Engineer: The target is a bacterial transcriptional activator domain-containing protein, or one domain of it: MDRVDSFLRSQKNNPAVYIQYILANRLEDESGAIMEQLMSKYKRVTVQATYKAAYGLYRKDMAAVQEAVPHIRYSDYRAYYETVLLLEDGKAAQAREHLESIRKQWMRLALLAEIELKAGNSETAIKHAREAVDASRGIQRYVLHKEYERTLPQAVEA

The starting design is a 70-residue minibinder: SHLSDDDRFVEIYNDGIDIAEIVFEEAMRKGMNEDEINKLVDKKARKYPPEVAKVIKMLAKFFIDEAKKQ

Here is the predicted structure of the unmutated complex.
Amino acid sequence: MDRVDSFLRSQKNNPAVYIQYILANRLEDESGAIMEQLMSKYKRVTVQATYKAAYGLYRKDMAAVQEAVPHIRYSDYRAYYETVLLLEDGKAAQAREHLESIRKQWMRLALLAEIELKAGNSETAIKHAREAVDASRGIQRYVLHKEYERTLPQAVEA
Amino acid sequence: SHLSDDDRFVEIYNDGIDIAEIVFEEAMRKGMNEDEINKLVDKKARKYPPEVAKVIKMLAKFFIDEAKKQ
């Protein structure tokens, strides 16, 4: 955690990595500028779409997420955002079914935590969120831990 | 994270972090010198593509150097 934090902070000149630090720590003043750098640096639609979906979700701009998702290559990432869109539409049963296609365990567990939280099942949501952090690694673990510190602190309490 | 980036960049850095953490922990536990650390890094990185191996080496050095600043 501390070593990853120090590394990410050191990456201001590597926007593909540094965006993770910006979004995880809610550095809103820098987020627009980093997105401009990424769109300028990466011209492939499929690469841009992944960043656009992440930035859209960060800003809670679900229309932006919905616009980006069809341009993401078939992958766990695309299925993750599709599941988020289903849940935002109130389609929890469809979200539960769709997340089963995701291979990465930490993604499935994070989505299950979101589903349970929206259903008002806080204890189950906390359990799934703890499991998601435990199943994650590296930058994903760092980002997920930072998000839960704000949104579901019982999942990451010492 | 897998949420925001091209899979290749994130997976490269996650693999790099995983291996660099292993190197760091062993280096600190055994009190390794620089030559011993370089050999361990090369051994761990050998089974990875060059782009991942480069990140492993950079991160292991970064983690050890940061610990020495304390």
């Amino acid at each position: 955690m501390d070593r990853v934090d120090s590394f990410l902070r050191s990456q201001k000149n590597n926007p593909a990595v540094y965006i993770q630090y910006i979004l995880a720590n809610r550095l809103e003043d820098e987020s627009g500028a980093i997105m401009e750098q990424l769109m300028s640096k990466y011209k492939r639609v499929t690469v841009q779409a992944t960043y656009k979906a992440a930035y859209g979700l960060y800003r809670k701009d679900m229309a932006a997420v919905q616009e980006a998702v069809p341009h993401i290559r078939y992958s766990d990432y695309r299925a993750y955002y599709e599941t988020v869109l289903l849940l935002e539409d109130g389609k929890a049963a469809q979200a539960r079914e769709h997340l089963e296609s995701i291979r990465k365990q930490w993604m499935r567990l994070a989505l299950l935590a979101e589903i349970e939280l929206k259903a008002g099942n806080s204890e189950t949501a906390i359990k799934h969120a703890r499991e998601a952090v435990d199943a994650s690694r590296g930058i994903q673990r760092y980002v997920l831990h930072k998000e839960y510190e704000r949104t579901l602190p019982q999942a990451v309490e010492a | 994270s897998h949420l925001s980036d091209d899979d290749r960049f994130v997976e490269i850095y996650n693999d790099g972090i995983d291996i660099a953490e292993i190197v760091f922990e062993e280096a600190m536990r055994k009190g390794m010198n620089e030559d011993e650390i370089n050999k361990l890094v090369d051994k761990k990185a050998r089974k990875y593509p060059p782009e991942v191996a480069k990140v492993i080496k950079m991160l292991a050095k970064f983690f050890i150097d940061e610990a020495k600043k304390q």

How does it sit?

Analyst: All structures and effects here are predicted, not measured, and real binding may differ. In the binder's first helix, Asn14 hydrogen-bonds to the target's Arg137–Gln140 stretch, Tyr13 and Ile17 cover nonpolar surface, and acidic residues pair with target Arg3, Lys104 and Arg137. From the third helix, Met58, Leu59 and Phe62 gather around target Phe7.

Engineer: What happens to binding with Asp6His?

Analyst: It probably stays level. This loop aspartate only grazes target Val47, Thr50 and Arg73. Histidine rests against target Thr50 and Tyr77 in a shifted pose, with no evident benefit. The start remains the current lead.

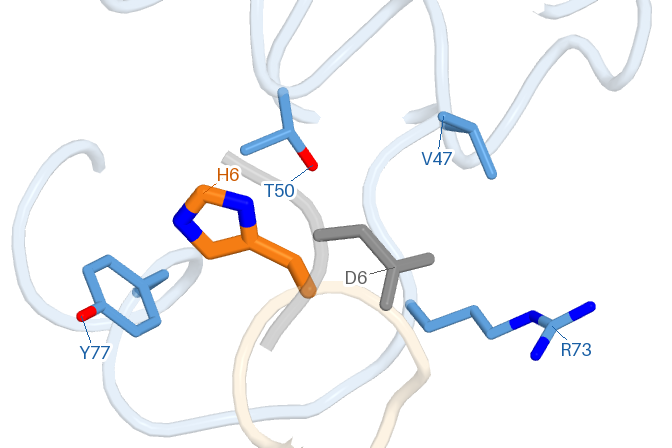
Asp6His, with the old side chain gray, the new one orange, and target Val47, Thr50, Arg73 and Tyr77 blue. Only one of the repeated predictions is pictured each time, with dashes for its possible hydrogen bonds; some don't hold up in repeat predictions, and the text doesn't count them.

Engineer: Is the Asn14Glu design going to bind worse?

Analyst: Yes, far worse in the prediction, with no reliable pose. Asparagine hydrogen-bonds to target Gln140 and the backbone of target Ile139. Glutamate is longer, charged and lacks the amide donor, so it probably cannot fit that network.

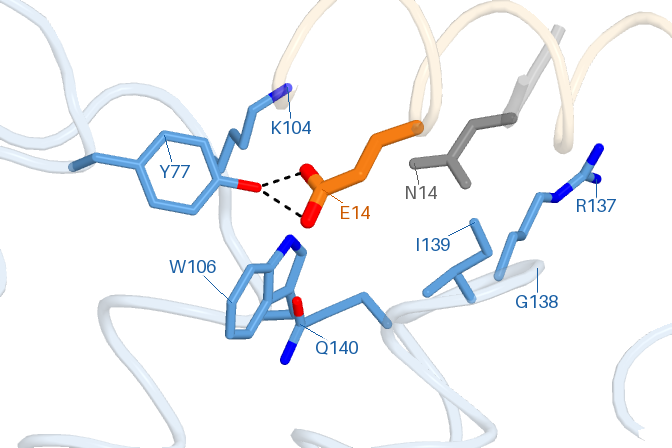
Asn14Glu beside target Arg137, Gly138, Ile139 and Gln140.

Engineer: How would you classify Asp18Trp/Phe62Met?

Analyst: Strongly affinity-reducing, as modelled. It gives up Asp18's salt bridge to target Arg137 and Phe62's ring against target Ser6, Phe7 and Ser10. No dependable pose emerges, and either edit could be responsible.

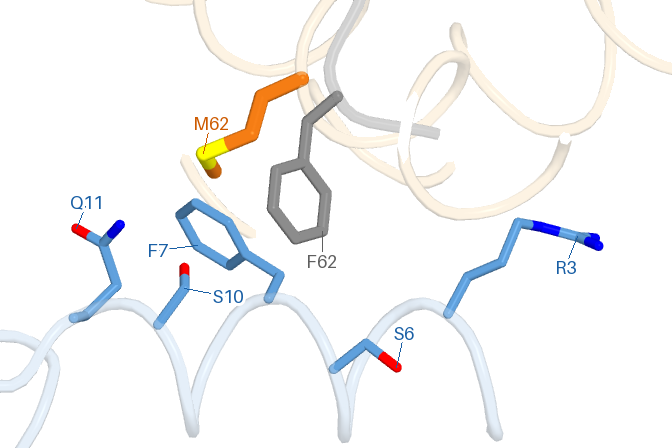
Phe62Met, laid onto the earlier pose, near target Ser6, Phe7 and Ser10.

Engineer: What does Tyr13Arg/Glu25Gln do?

Analyst: Binding probably deteriorates sharply, and the binder's placement becomes uncertain. Tyr13 lies against target Phe7 and Val17 and hydrogen-bonds to target Asn14, while Glu25 hardly reaches target Arg3. A charge on that largely nonpolar patch is a plausible cause, though the edits aren't separated.

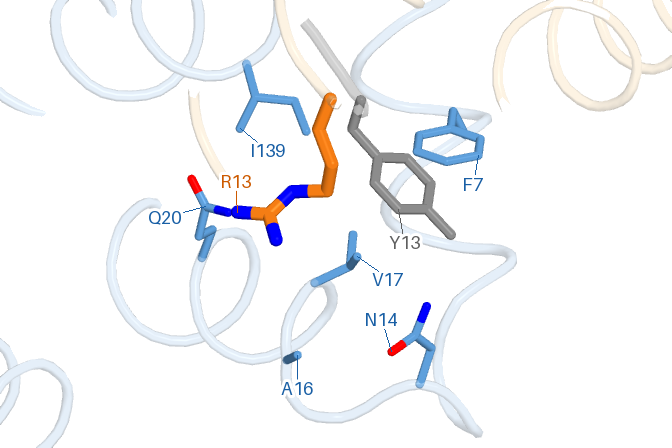
Tyr13Arg among target Phe7, Asn14 and Val17.

Engineer: Will Glu25Trp/Leu59Glu bind worse?

Analyst: Yes, it is expected to be much worse, with no convincing pose. Tryptophan adds bulk near target Arg3, and glutamate replaces a leucine touching target Phe7. Burying a carboxylate there may be costly, but the tryptophan could contribute too.

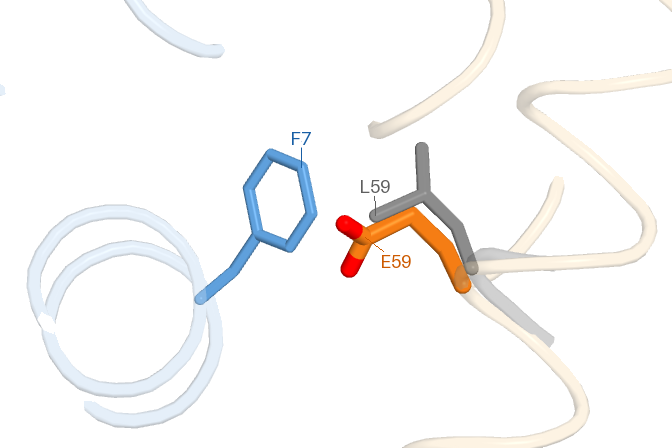
Leu59Glu, laid onto the earlier pose, beside target Phe7.

Engineer: Is Leu59Val affinity-enhancing, affinity-reducing or neutral?

Analyst: Affinity-enhancing, by prediction, and this becomes the current lead. Valine still touches target Phe7, but the pose shifts. Binder Asp6 meets target Val47, binder Asn14 bonds to target Gln140's backbone instead of its side chain, and binder Glu21 loses its salt bridge to target Arg3. The shorter nonpolar side chain may let the binder settle better.

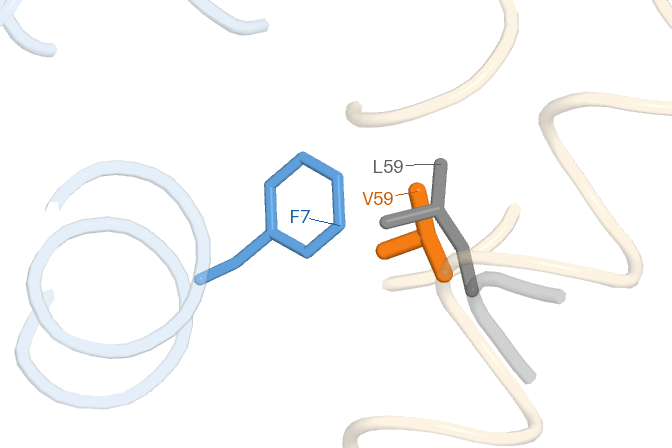
Leu59Val beside target Phe7.

Engineer: What happens when that lead carries Phe63Asp?

Analyst: Binding probably deteriorates greatly. This third-helix ring lies against target Arg3, whereas aspartate hydrogen-bonds to target Ile139's backbone in a different pose. That suggests the ring helps hold the original arrangement.

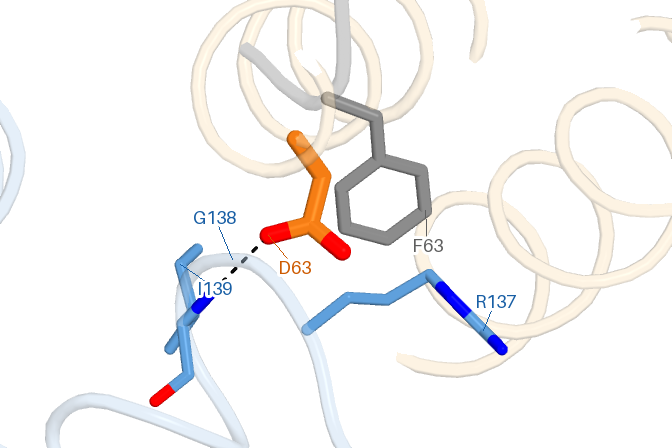
Phe63Asp, with the old binder laid onto the new pose, near target Arg137, Gly138 and Ile139.

Engineer: Is Glu11Tyr/Asn14Lys going to bind worse?

Analyst: Yes, far worse as computed, without a trustworthy pose. The edits remove Glu11's salt bridge to target Lys104 and the amide that bonds to the backbone of target Ile139 and Gln140. Lysine probably fits that spot poorly, though its effect isn't isolated.

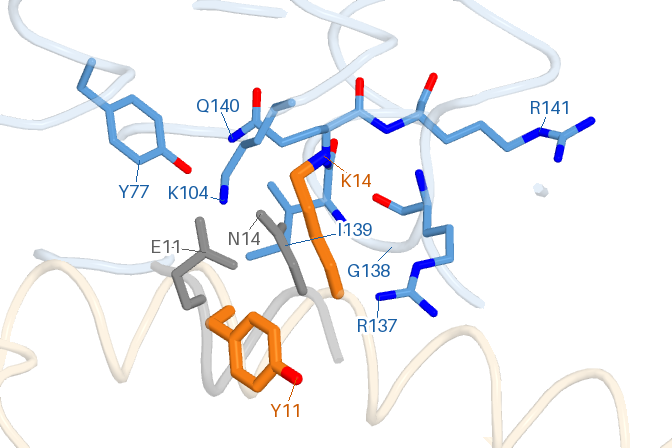
Glu11Tyr/Asn14Lys, laid onto the earlier pose, near target Lys104, Ile139 and Gln140.

Engineer: How does Asp7Phe/Asp18Lys classify?

Analyst: Neutral, in the prediction. Binder loop position 7 trades a hydrogen bond to target Ser75 for packing against target Tyr77, and Lys18 touches target Arg137 as aspartate does. Binder Asn14's bonds to the target backbone and binder Asp15's salt bridge to Arg137 disappear, perhaps cancelling any gain.

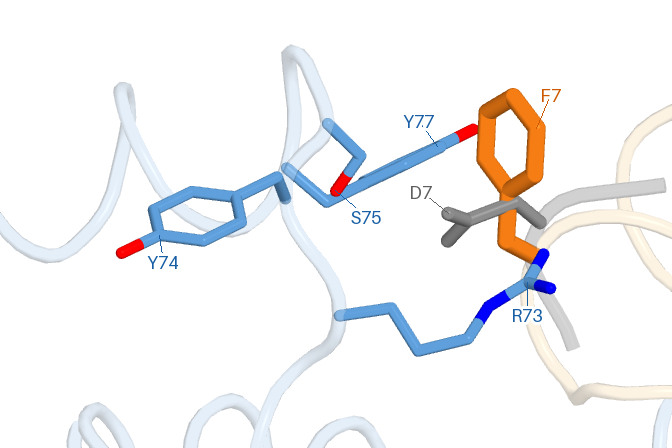
Asp7Phe near target Ser75 and Tyr77.

Engineer: And what happens with Asp7Phe/Asp18His?

Analyst: Binding probably improves, and both edits join the current lead. The new phenylalanine spreads across target Thr50, Ile72, Ser75 and Tyr77, His18 lies against target Arg137, and binder Asn14 keeps its bonds. Only position 18 differs from the previous design, so histidine seems to suit it better than lysine, perhaps by avoiding a full positive charge beside arginine.

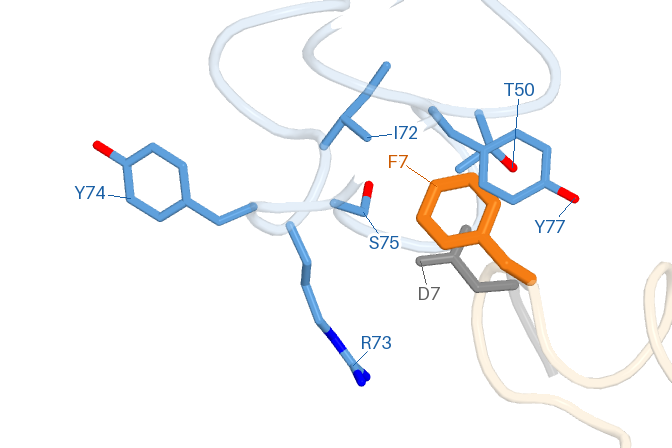
Asp7Phe among target Thr50, Ile72, Ser75 and Tyr77.

Engineer: Will Ser4Met/Phe9Val bind worse?

Analyst: No, it is predicted to bind better, and becomes the current lead. Binder loop position 4 loses its contact with target Tyr42, while position 9 in the first helix keeps target Ala16 but leaves Val17. Binder Phe7 exchanges target Ile72 for Tyr51, and binder Glu11 reaches target Tyr77. These contacts don't clearly explain the gain.

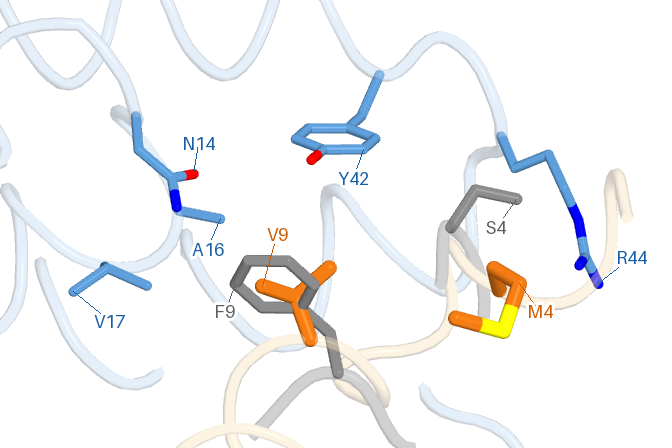
Ser4Met/Phe9Val near target Ala16, Val17 and Tyr42.

Engineer: Which class does Asn14Glu/Phe62Leu fall into?

Analyst: Strongly affinity-reducing, as computed, with no settled placement. It replaces the amide bonded to target Ile139 and Gln140 and the ring over target Ser6, Phe7 and Ser10. Asn14Glu alone is very damaging in the starting design, so this says little about leucine.

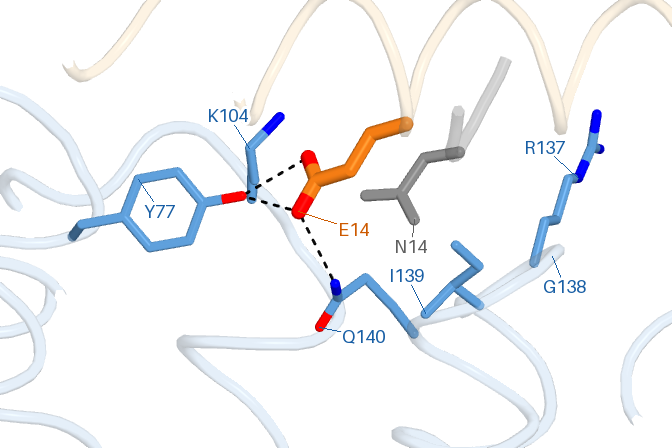
Asn14Glu near target Arg137, Ile139 and Gln140.

Engineer: What happens with Glu11Arg?

Analyst: Binding probably stays level, so the current lead stands. Glutamate forms a salt bridge with target Lys104 and a hydrogen bond with target Tyr77, while arginine finds no lasting partner. Those contacts appear dispensable, perhaps because water competes for them.

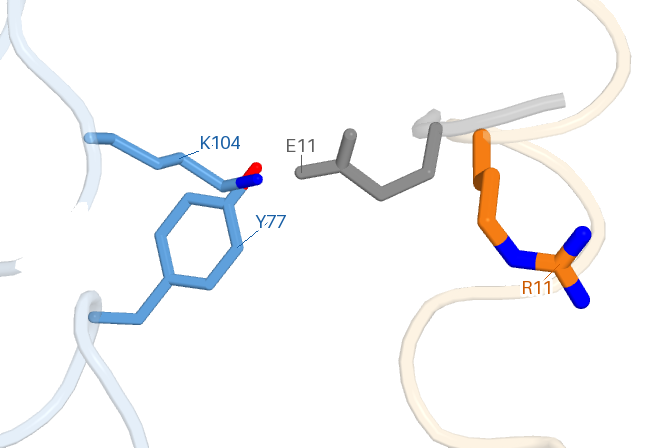
Glu11Arg beside target Tyr77 and Lys104.

Engineer: Is Phe24Tyr going to bind worse?

Analyst: No, about equally as modelled, and it isn't kept. Either ring at this first-helix position rests against target Arg3, so the hydroxyl seems to add little. Binder Val10 gains contact with target Gln20, while binder Asp6 loses target Thr46 and Val47.

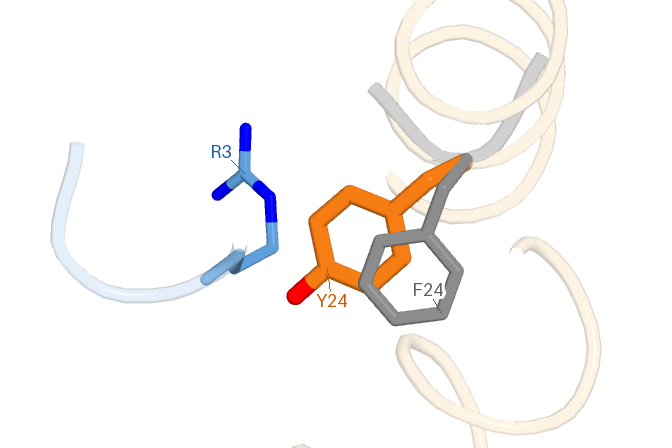
Phe24Tyr beside target Arg3.

Engineer: How would you classify Tyr13Leu/Glu21Pro?

Analyst: It is predicted to be strongly affinity-reducing. Leucine keeps target Val17 but loses tyrosine's contacts with target Phe7, Asn14 and Ile139. Position 21 moves from target Val4 to Arg3 as the pose shifts. Lost packing could be responsible, as could proline distorting the first helix.

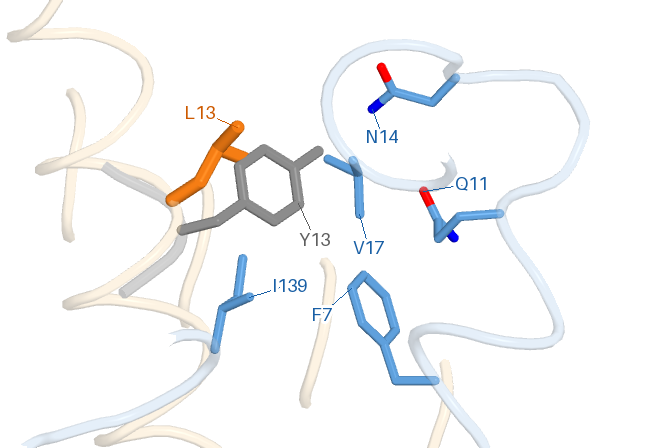
Tyr13Leu among target Phe7, Asn14, Val17 and Ile139.

Engineer: What happens with Asp6Glu/Tyr13Met?

Analyst: Binding probably deteriorates severely. Glutamate reaches target Thr50 and Tyr51 but gives up aspartate's salt bridges to target Arg44 and Arg73 and its bond to target Thr46. Methionine keeps tyrosine's packing partners but not its hydrogen bond to target Asn14. Either polar loss may matter.

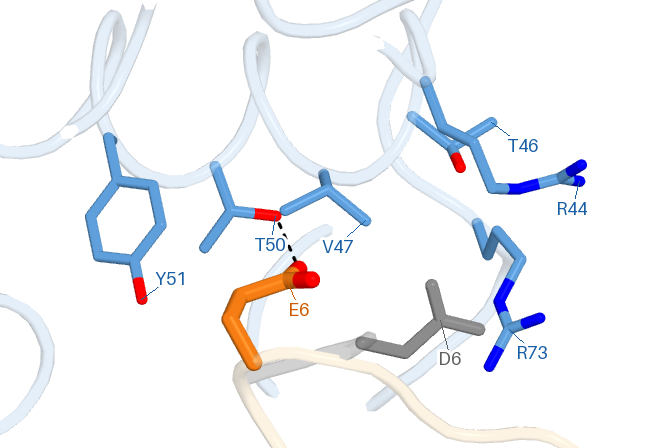
Asp6Glu among target Arg44, Thr46, Thr50, Tyr51 and Arg73.

Engineer: Which design is best overall?

Analyst: The one carrying Ser4Met/Asp7Phe/Phe9Val/Asp18His/Leu59Val, predicted to be far better than the start, with a confidently modelled interface: SHLMDDFRVVEIYNDGIHIAEIVFEEAMRKGMNEDEINKLVDKKARKYPPEVAKVIKMVAKFFIDEAKKQ

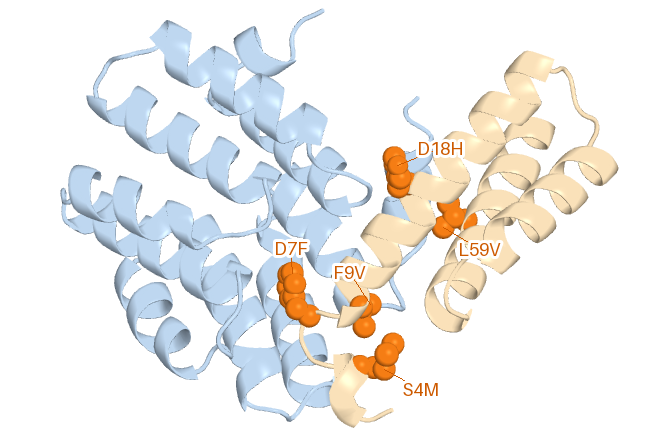
The final complex, with the target pale blue, the binder pale orange and the side chains that differ from the start as orange spheres.

Engineer: So what does this target want from a binder?

Analyst: On the first helix, the predictions favor a small neutral amide, Asn14, against the backbone of target Ile139 and Gln140. They also favor Tyr13, which both packs and hydrogen-bonds, though it is only ever changed alongside another residue. Around target Phe7 they favor nonpolar side chains at binder positions 17, 58, 59 and 62, with valine ahead of leucine at 59. Rings at 24 and 63 suit target Arg3.

Binder Phe7 near target Tyr77 and His18 beside target Arg137 are favored as a pair, as are binder Met4 and Val9. Position 11 tolerates charge reversal, and 24 accepts tyrosine.

The predictions argue most directly against glutamate at 14 and aspartate at 63. Paired edits also suggest avoiding lysine at 14, charge at 13 or 59, and proline within the first helix.